Target, 50S ribosomal protein L29 from Desulforamulus (possibly one domain of it): MIRFLAEVKGMNREELDRAIEDTKLEIYRLKYQLGETVAIKKEREIHKRLRELQILHYWQLEILKRLDKE

Starting design, a minibinder of 93 residues: SKEALMELLEELVAYIDEVAGDSDMVNRLADMANNTFMQPGGQEVVDQERTIRMLEDVYRSAQRILRAGELTEGQYQRIADLLRQAREQVLLQ

A model of the two together, with the target as the first chain:
Amino acid sequence: MIRFLAEVKGMNREELDRAIEDTKLEIYRLKYQLGETVAIKKEREIHKRLRELQILHYWQLEILKRLDKE
Amino acid sequence: SKEALMELLEELVAYIDEVAGDSDMVNRLADMANNTFMQPGGQEVVDQERTIRMLEDVYRSAQRILRAGELTEGQYQRIADLLRQAREQVLLQ
Repeated sequence: MIRFLAEVKGMNREELDRAIEDTKLEIYRLKYQLGETVAIKKEREIHKRLRELQILHYWQLEILKRLDKE
Repeated sequence: SKEALMELLEELVAYIDEVAGDSDMVNRLADMANNTFMQPGGQEVVDQERTIRMLEDVYRSAQRILRAGELTEGQYQRIADLLRQAREQVLLQ
């Protein structure tokens, strides 16, 4: 199991800002790949990765809000 | 706490994703659960009544998938246990 909260919770603001941009870019790249013709097995793998990135992005934004309140 | 609820929901979504394999039914469940619980700005998912209904929807879907043979009994029991724990956390809010 991936433990995104623990990893994200340990980041300072600069690390978090960079990680958020990297996550957004990767989501964009995968969504772009889905717009192309891909094999069904590859499509499923991309959706699985997008689901994982969605969880990561959720926690990144939650921790960002906490850091901004401090 | 909202964090405890969201950790359980993350664990639930991640487990469904982990066991989905090539099953269309389980992959659709993974998509539904992820889209339902892990949206950016997810603080809105803590509305108790809505969250309970969504948990029940996931529970009923998992039952259908079990009956279709696309989940093992052990996988179903783990999903059901996480749903029960999440429901308990919602009620503690």

The site is a mostly helical surface of the target, bordered by its N-terminal residues. At one end, the target's Arg44, Lys48 and Arg51 form a basic patch, met by the binder's Asp17, Asp22, Asp24 and Asp31. In the middle, the target's Ile55, Tyr58 and Trp59 offer nonpolar surface to the binder's first two helices. Beyond them lie the target's Leu5 and another pair of basic residues, Lys9 and Arg66.

All structures here are predicted, and every verdict on binding is computed from them rather than measured. Each candidate carries one or more replacements in the binder and is compared with the baseline, the best design up to that point.

The first candidate is E10Q. Glu10, in the binder's first helix, rests against the target's Ile55 and Trp59 and forms a hydrogen bond with the tryptophan. Predicted affinity is much lower with glutamine, and the model cannot place the binder with confidence, so no new contacts can be described. The two side chains are nearly the same shape, which suggests that the carboxylate itself matters, perhaps as a stronger hydrogen-bond acceptor. The starting design remains the baseline.

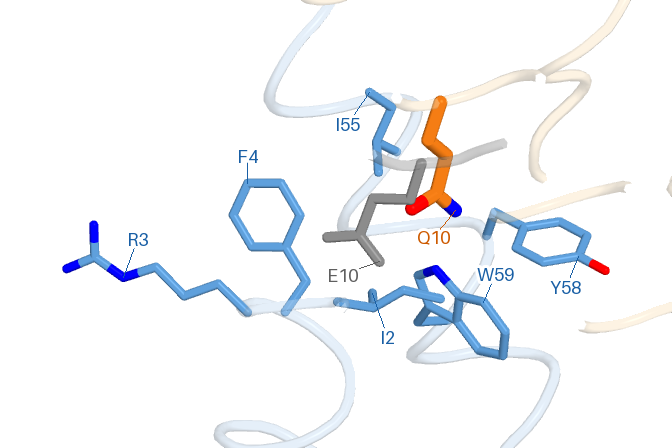
E10Q beside the target's Ile55 and Trp59, with the old side chain in gray, the new one in orange and target residues in blue. These views use one predicted model apiece and draw its polar contacts as dashes; some don't hold up in repeat predictions, and the text doesn't count them.

N27E alters the second helix, where the binder's Asn27 lies against the target's Arg44 and is hydrogen-bonded to Arg51. Predicted affinity is essentially unchanged. Glu27 forms a salt bridge with Arg51 but leaves Arg44, while the binder's Asp17 comes to rest on the target's Lys48. Since Arg51 already has acidic partners, another may add little. The replacement is not kept.

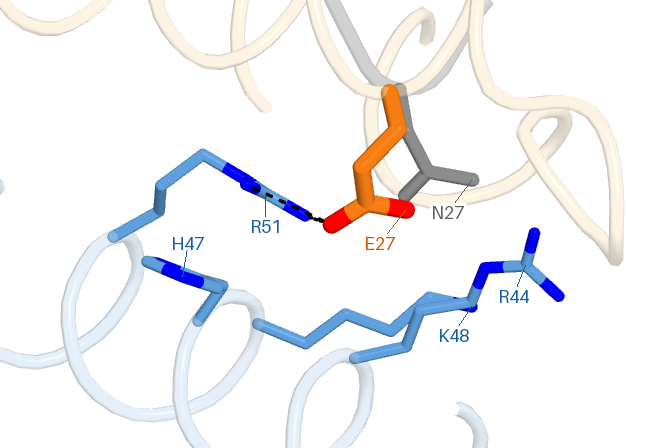
N27E with the target's Arg44, Lys48 and Arg51.

Near the start of the first helix, E3N replaces a glutamate that touches the target's Leu5 and pairs with Lys9 and Arg66. The result is a predicted loss. Asn3 holds only a hydrogen bond to Arg66, and a new backbone hydrogen bond between the binder's Asn34 and the target's Gln54 does not make up the difference. A short, neutral side chain probably lacks both the reach and the charge that these basic residues favor.

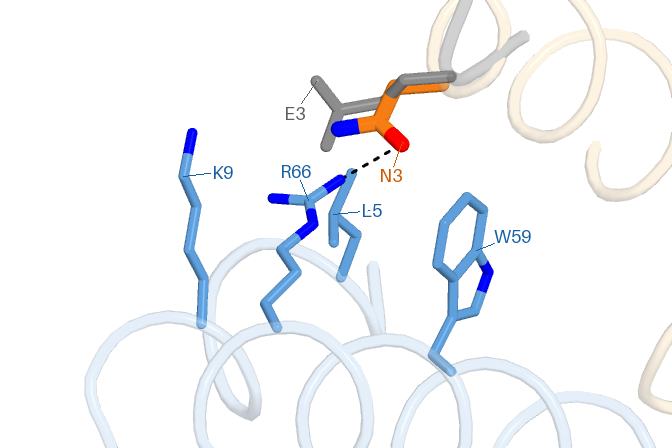
E3N with the target's Leu5, Lys9 and Arg66.

E3K/E10D changes both the binder glutamate that pairs with the target's Lys9 and Arg66 and the one that bonds to Trp59. Together the replacements are predicted to destabilize the complex severely, and no reliable pose emerges. Lysine would bring positive charge to a basic surface, and aspartate might fall short of the tryptophan. Either could be responsible.

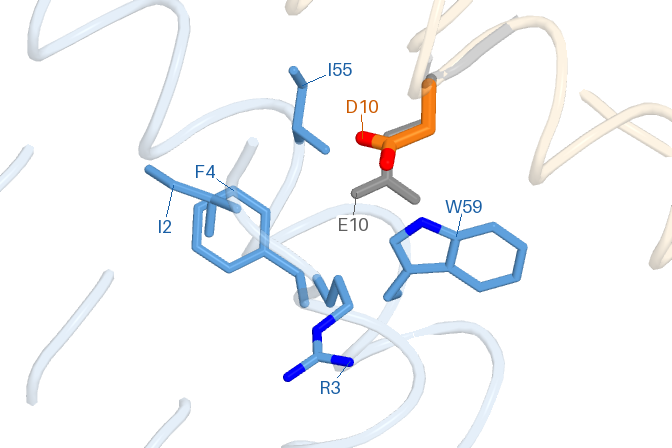
E10D, laid onto the baseline's pose, with the target's Phe4, Ile55 and Trp59.

In E7M, methionine takes the place of a first-helix glutamate lying against the target's Leu5 and Trp59. The candidate shows neither a predicted gain nor a loss. Met7 only grazes those two residues, and the binder's Glu10 no longer packs against Trp59. A greasier side chain seems to offer little when it does not settle onto the nonpolar surface nearby. The baseline stands.

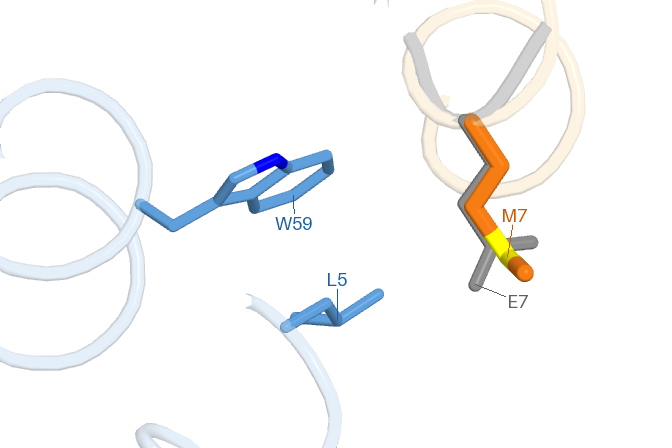
E7M with the target's Leu5 and Trp59.

D31Y puts an aromatic ring in the second helix, where the binder's Asp31 forms a salt bridge with the target's Arg51. A large predicted loss follows, with the binder's position left uncertain. Tyrosine can stack against arginine, but here it removes a charge pair and adds considerable bulk, and either change may disturb the arrangement around Arg51.

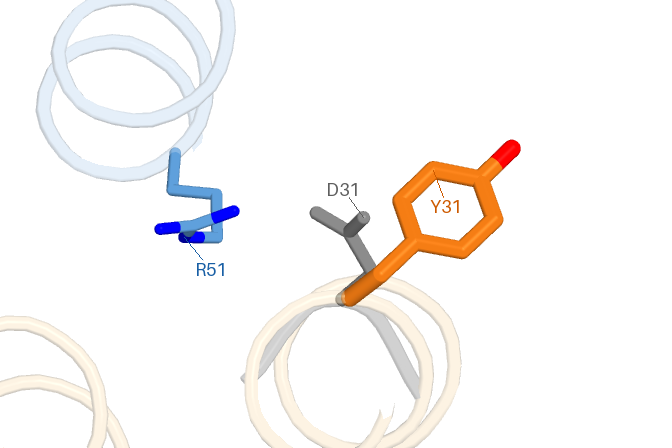
D31Y, laid onto the baseline's pose, with the target's Arg51.

One helical turn along, N34L replaces an asparagine that contacts the target's Arg51 and Gln54 and donates a hydrogen bond to the Arg51 backbone. Predicted affinity is much higher. Leu34 packs against Arg51 and Ile55, and the binder's Phe37 now meets the target's Ile55 and Tyr58. The binder's Met38 leaves Ile55, Glu10 loses its packing on Trp59, and Asp17 is no longer close to the like charge of the target's Glu52. The likely explanation is that leucine extends a nonpolar cluster around Ile55, which is worth more than the hydrogen bond given up. This candidate becomes the baseline.

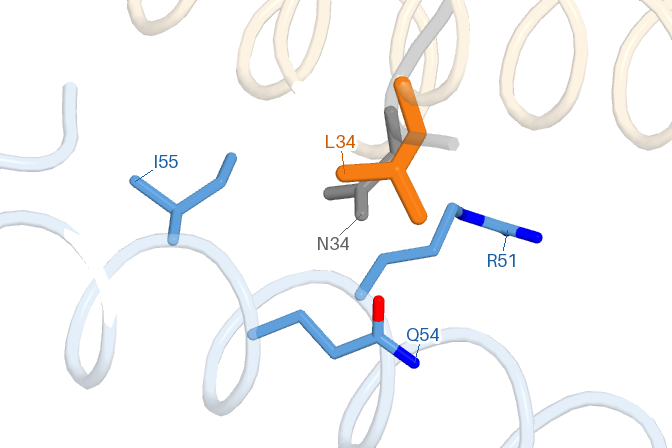
N34L with the target's Arg51, Gln54 and Ile55.

E7Q/E10A removes two charges from the first helix. In the baseline, Glu7 touches the target's Leu5 and Trp59, while Glu10 touches Ile2 and Ile55 and bonds to Trp59. The pair brings a steep predicted loss. Gln7 keeps the contacts of its predecessor, but Ala10 merely rests on Trp59. The binder's Leu34 and Phe37 both come away from Ile55, Phe37 also leaves Tyr58, and Asp17 returns to the vicinity of the target's Glu52. Losing the hydrogen bond may loosen the whole interface, though the two replacements cannot be judged separately here.

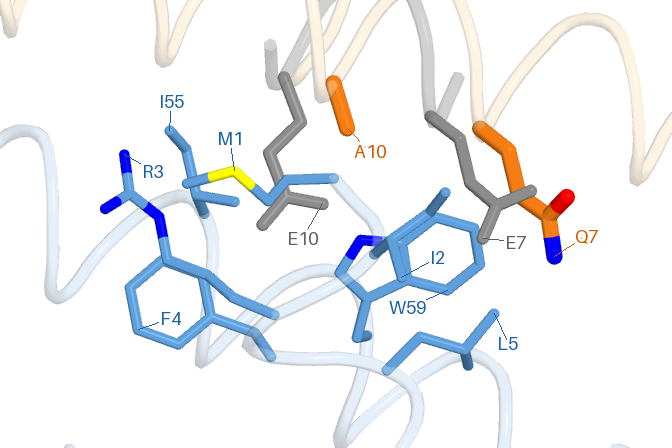
E7Q/E10A with the target's Ile2, Leu5, Ile55 and Trp59.

E7R/A30M acts on both helices, at the binder's Glu7, against the target's Leu5 and Trp59, and at Ala30, against Arg51. Predicted affinity is far lower, and the complex has no trustworthy geometry. Arginine reverses a charge facing a generally basic target, and methionine may be too large for the space that alanine occupies. Their shares in the outcome are unknown.

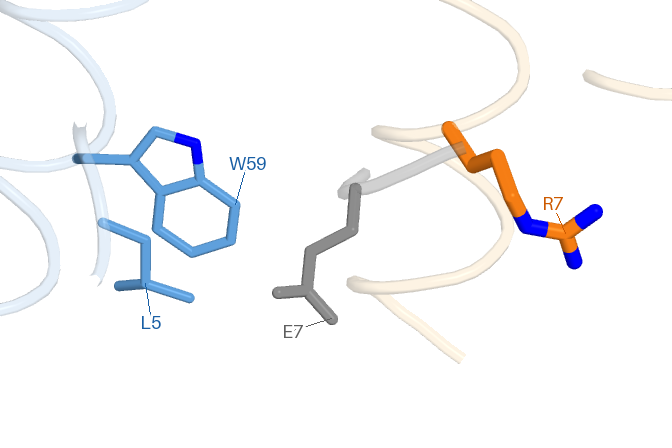
E7R with the target's Leu5 and Trp59.

The next candidate is A14F/E49R. Ala14, in the first helix, makes only glancing contact with the target's Ile2, and Glu49, in the third, has no persistent contact with the target. The combination is predicted to stabilize the complex. Phe14 reaches the target's Ile2, Phe4, Glu52 and Ile55, and the binder's Glu10 gains a hydrogen bond to the backbone of Phe4. Arg49 stays clear of the interface. The ring plausibly fills a space between the target's N-terminal segment and its helix, although neither replacement is tested alone. Both join N34L in the new baseline.

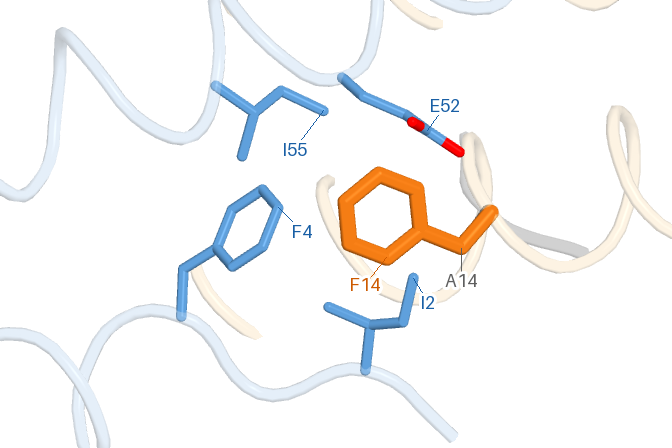
A14F with the target's Ile2, Phe4, Glu52 and Ile55.

N27D introduces an acid at the binder's Asn27, which in this baseline is hydrogen-bonded to the target's Arg51. Predicted affinity is lower, even though Asp27 forms a salt bridge with Arg51 and touches Arg44. The contacts do not explain the loss. With glutamate earlier and aspartate now, an extra charge pair brings no predicted benefit, possibly because this part of the binder is already crowded with acids. Asn27 is retained.

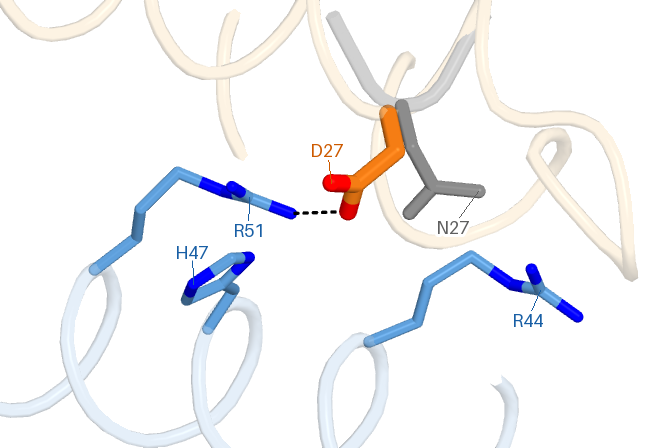
N27D with the target's Arg44, His47 and Arg51.

D17G/A30I changes two binder residues next to the target's Arg51. Asp17 pairs with it and also lies against Lys48, while Ala30 packs on it. The candidate is predicted to destabilize the complex greatly, and its binding mode is unresolved. Glycine deletes the salt bridge and tends to weaken a helix, whereas branched isoleucine may crowd the arginine. One or both could account for the result.

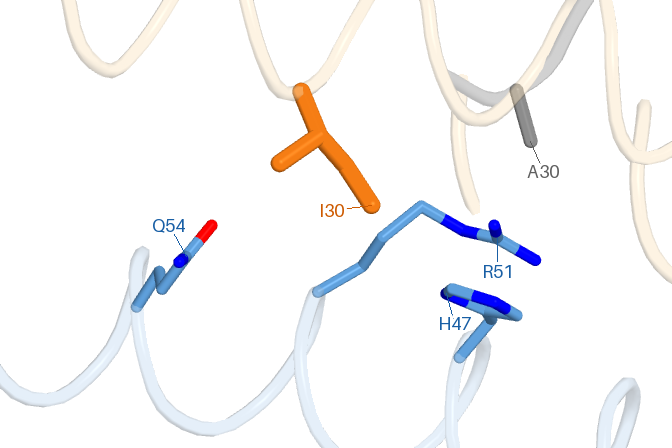
A30I, laid onto the baseline's pose, with the target's His47, Arg51 and Gln54.

A30Y/F37V enlarges the binder's Ala30, against the target's Arg51, and shrinks Phe37, against Ile55 and Tyr58. The predicted loss is large, and no dependable pose is found. Tyrosine may not fit at position 30, and valine probably cannot span the surface covered by phenylalanine, but this pairing does not distinguish the two effects.

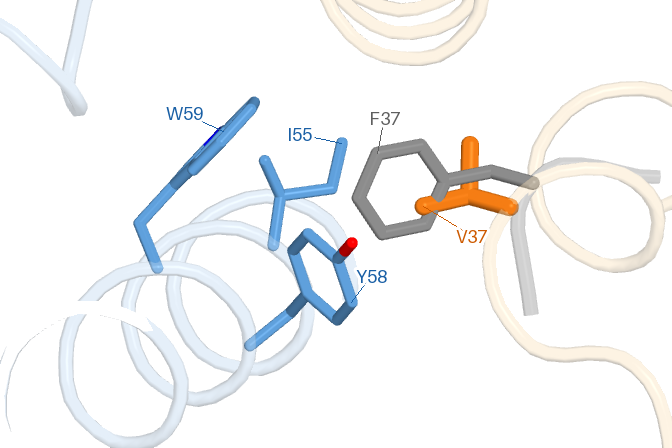
F37V, laid onto the baseline's pose, with the target's Ile55, Tyr58 and Trp59.

E7Q now appears by itself, at a binder glutamate whose only partner in this baseline is the target's Trp59. Predicted affinity is much lower. Gln7 still touches Trp59 and adds Leu5, so its own contacts offer no explanation. Elsewhere on the binder, Glu3 trades Trp59 for a salt bridge with the target's Lys9, Val13 leaves Arg51, and Phe37 leaves Ile55 as Met38 moves onto Ile55 and Tyr58. A small shift of the whole binder may be responsible. The result also cautions against blaming the earlier E7Q/E10A loss on alanine alone.

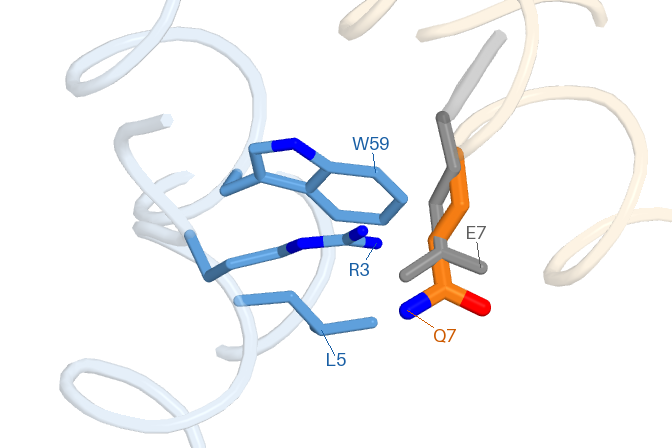
E7Q with the target's Arg3, Leu5 and Trp59.

E44Q neutralizes a glutamate in the loop after the binder's second helix, which forms a salt bridge with the target's Lys65. This is predicted to destabilize the complex markedly. Gln44 finds no lasting partner, and the binder's Glu7 picks up a contact with the target's Leu5. The charge pair appears to secure this edge of the interface, despite its location in a loop.

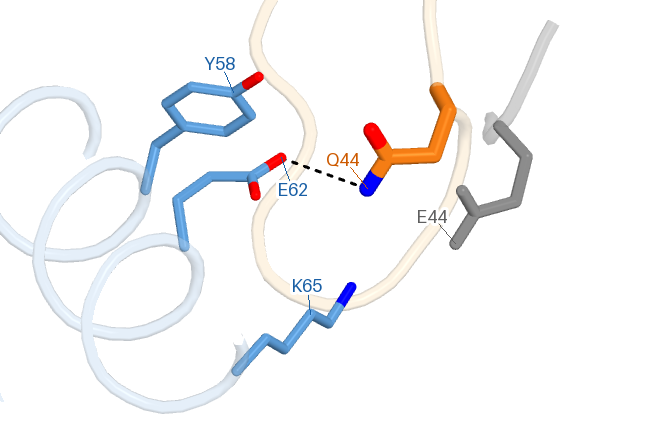
E44Q with the target's Tyr58, Glu62 and Lys65.

E7M is tried on the current baseline, replacing the binder glutamate that rests on the target's Trp59. This time there is a predicted loss. Met7 touches the same tryptophan, and the contacts reveal no cause. Glutamate may contribute a longer-range attraction to the basic target, but since methionine made no difference in the starting design, any such benefit depends on the rest of the interface.

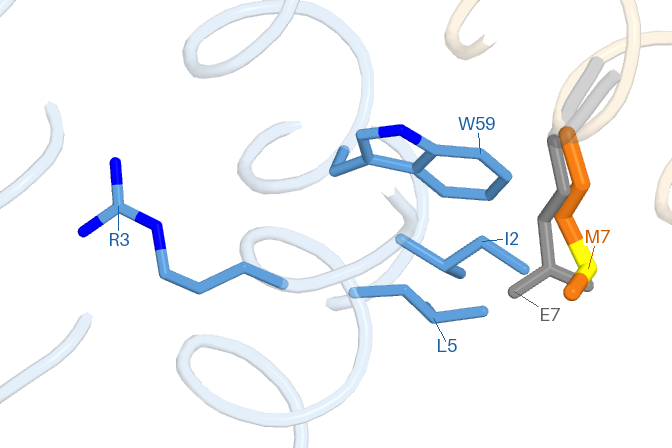
E7M with the target's Arg3, Leu5 and Trp59.

F14Q/L34F revisits the two binder residues that flank the target's Ile55. Phe14 also touches Ile2, Phe4 and Glu52, and Leu34 also touches Arg51 and Gln54. Predicted affinity is far lower. Gln14 makes only a hydrogen bond to the backbone of Ile2, while Phe34 keeps the partners that leucine had. The binder's Asn27 and Ala30 lose Arg51, and Asp22 loses its salt bridge with Arg44, although Glu10 and Glu44 gain packing on the target's Phe4 and Tyr58, respectively. Lost packing at position 14 is a reasonable suspect, but the larger ring at 34 could also displace the second helix.

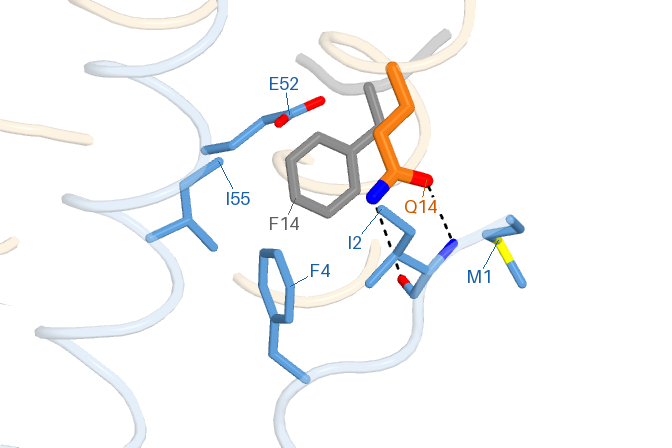
F14Q with the target's Ile2, Phe4, Glu52 and Ile55.

A30P places proline within the second helix, where the binder's Ala30 meets the target's Arg51. A large predicted loss results. Pro30 still touches Arg51, but the binder's Phe37 comes off Ile55 as Met38 moves onto Tyr58. Proline lacks the backbone hydrogen that a regular helix requires, so a distortion may spread to the nonpolar cluster. Together with the candidates carrying Met, Ile or Tyr here, this suggests a position suited to a small, helix-forming residue.

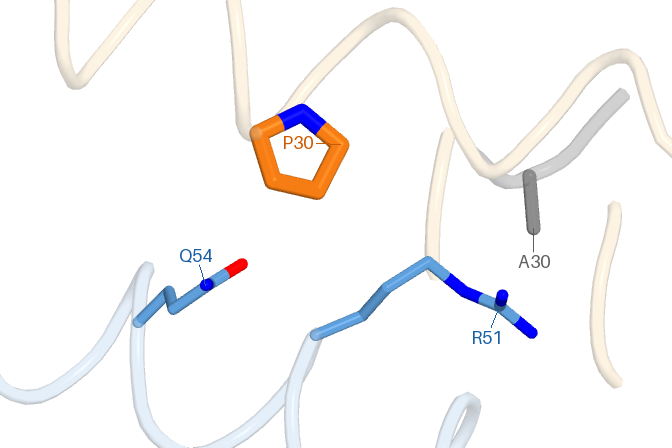
A30P, with the baseline binder laid onto the new pose, beside the target's Arg51 and Gln54.

The best design overall is A14F/N34L/E49R, with a confidently modelled interface and much higher predicted affinity than the starting design.

Its sequence is: SKEALMELLEELVFYIDEVAGDSDMVNRLADMALNTFMQPGGQEVVDQRRTIRMLEDVYRSAQRILRAGELTEGQYQRIADLLRQAREQVLLQ

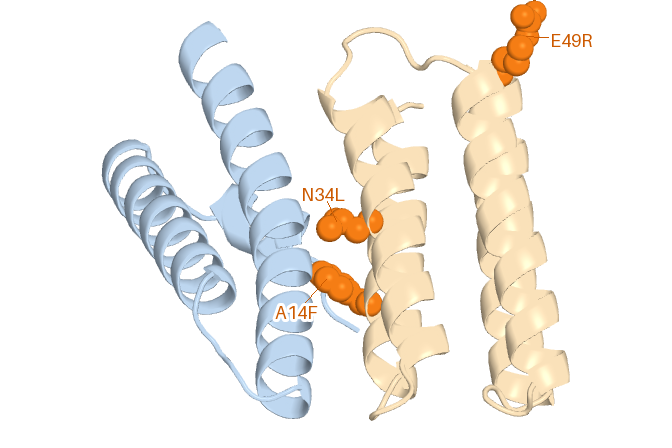
The whole final complex, with the target in pale blue, the binder in pale orange and the side chains that differ from the start as orange spheres.

For this target, the predictions favor a nonpolar center held between acidic contacts. The center surrounds the target's Ile55, Tyr58 and Trp59 and is covered by the binder's Met6, Val13, Phe14, Leu34 and Phe37. Leucine at 34 has the clearest support, and a large aromatic residue at 14 appears to add to it by reaching the target's Ile2 and Phe4. Arg49 accompanies that predicted gain without an evident role in binding.

Around this center, the predictions favor glutamate at binder position 10 for hydrogen bonds to the target's Trp59 and Phe4 backbone, at 3 for Arg66, at 44 for Lys65, and at 7 beside Trp59. The target's Arg51 is best served by aspartates at 17 and 31, a neutral asparagine at 27 and alanine at 30, while the binder's Asp22 and Asp24, never varied, pair with Arg44. The changes to avoid are neutralizing the established acids, putting proline or, less certainly, a bulky side chain at 30, and adding further negative charge at 27, where a new salt bridge brings no predicted gain.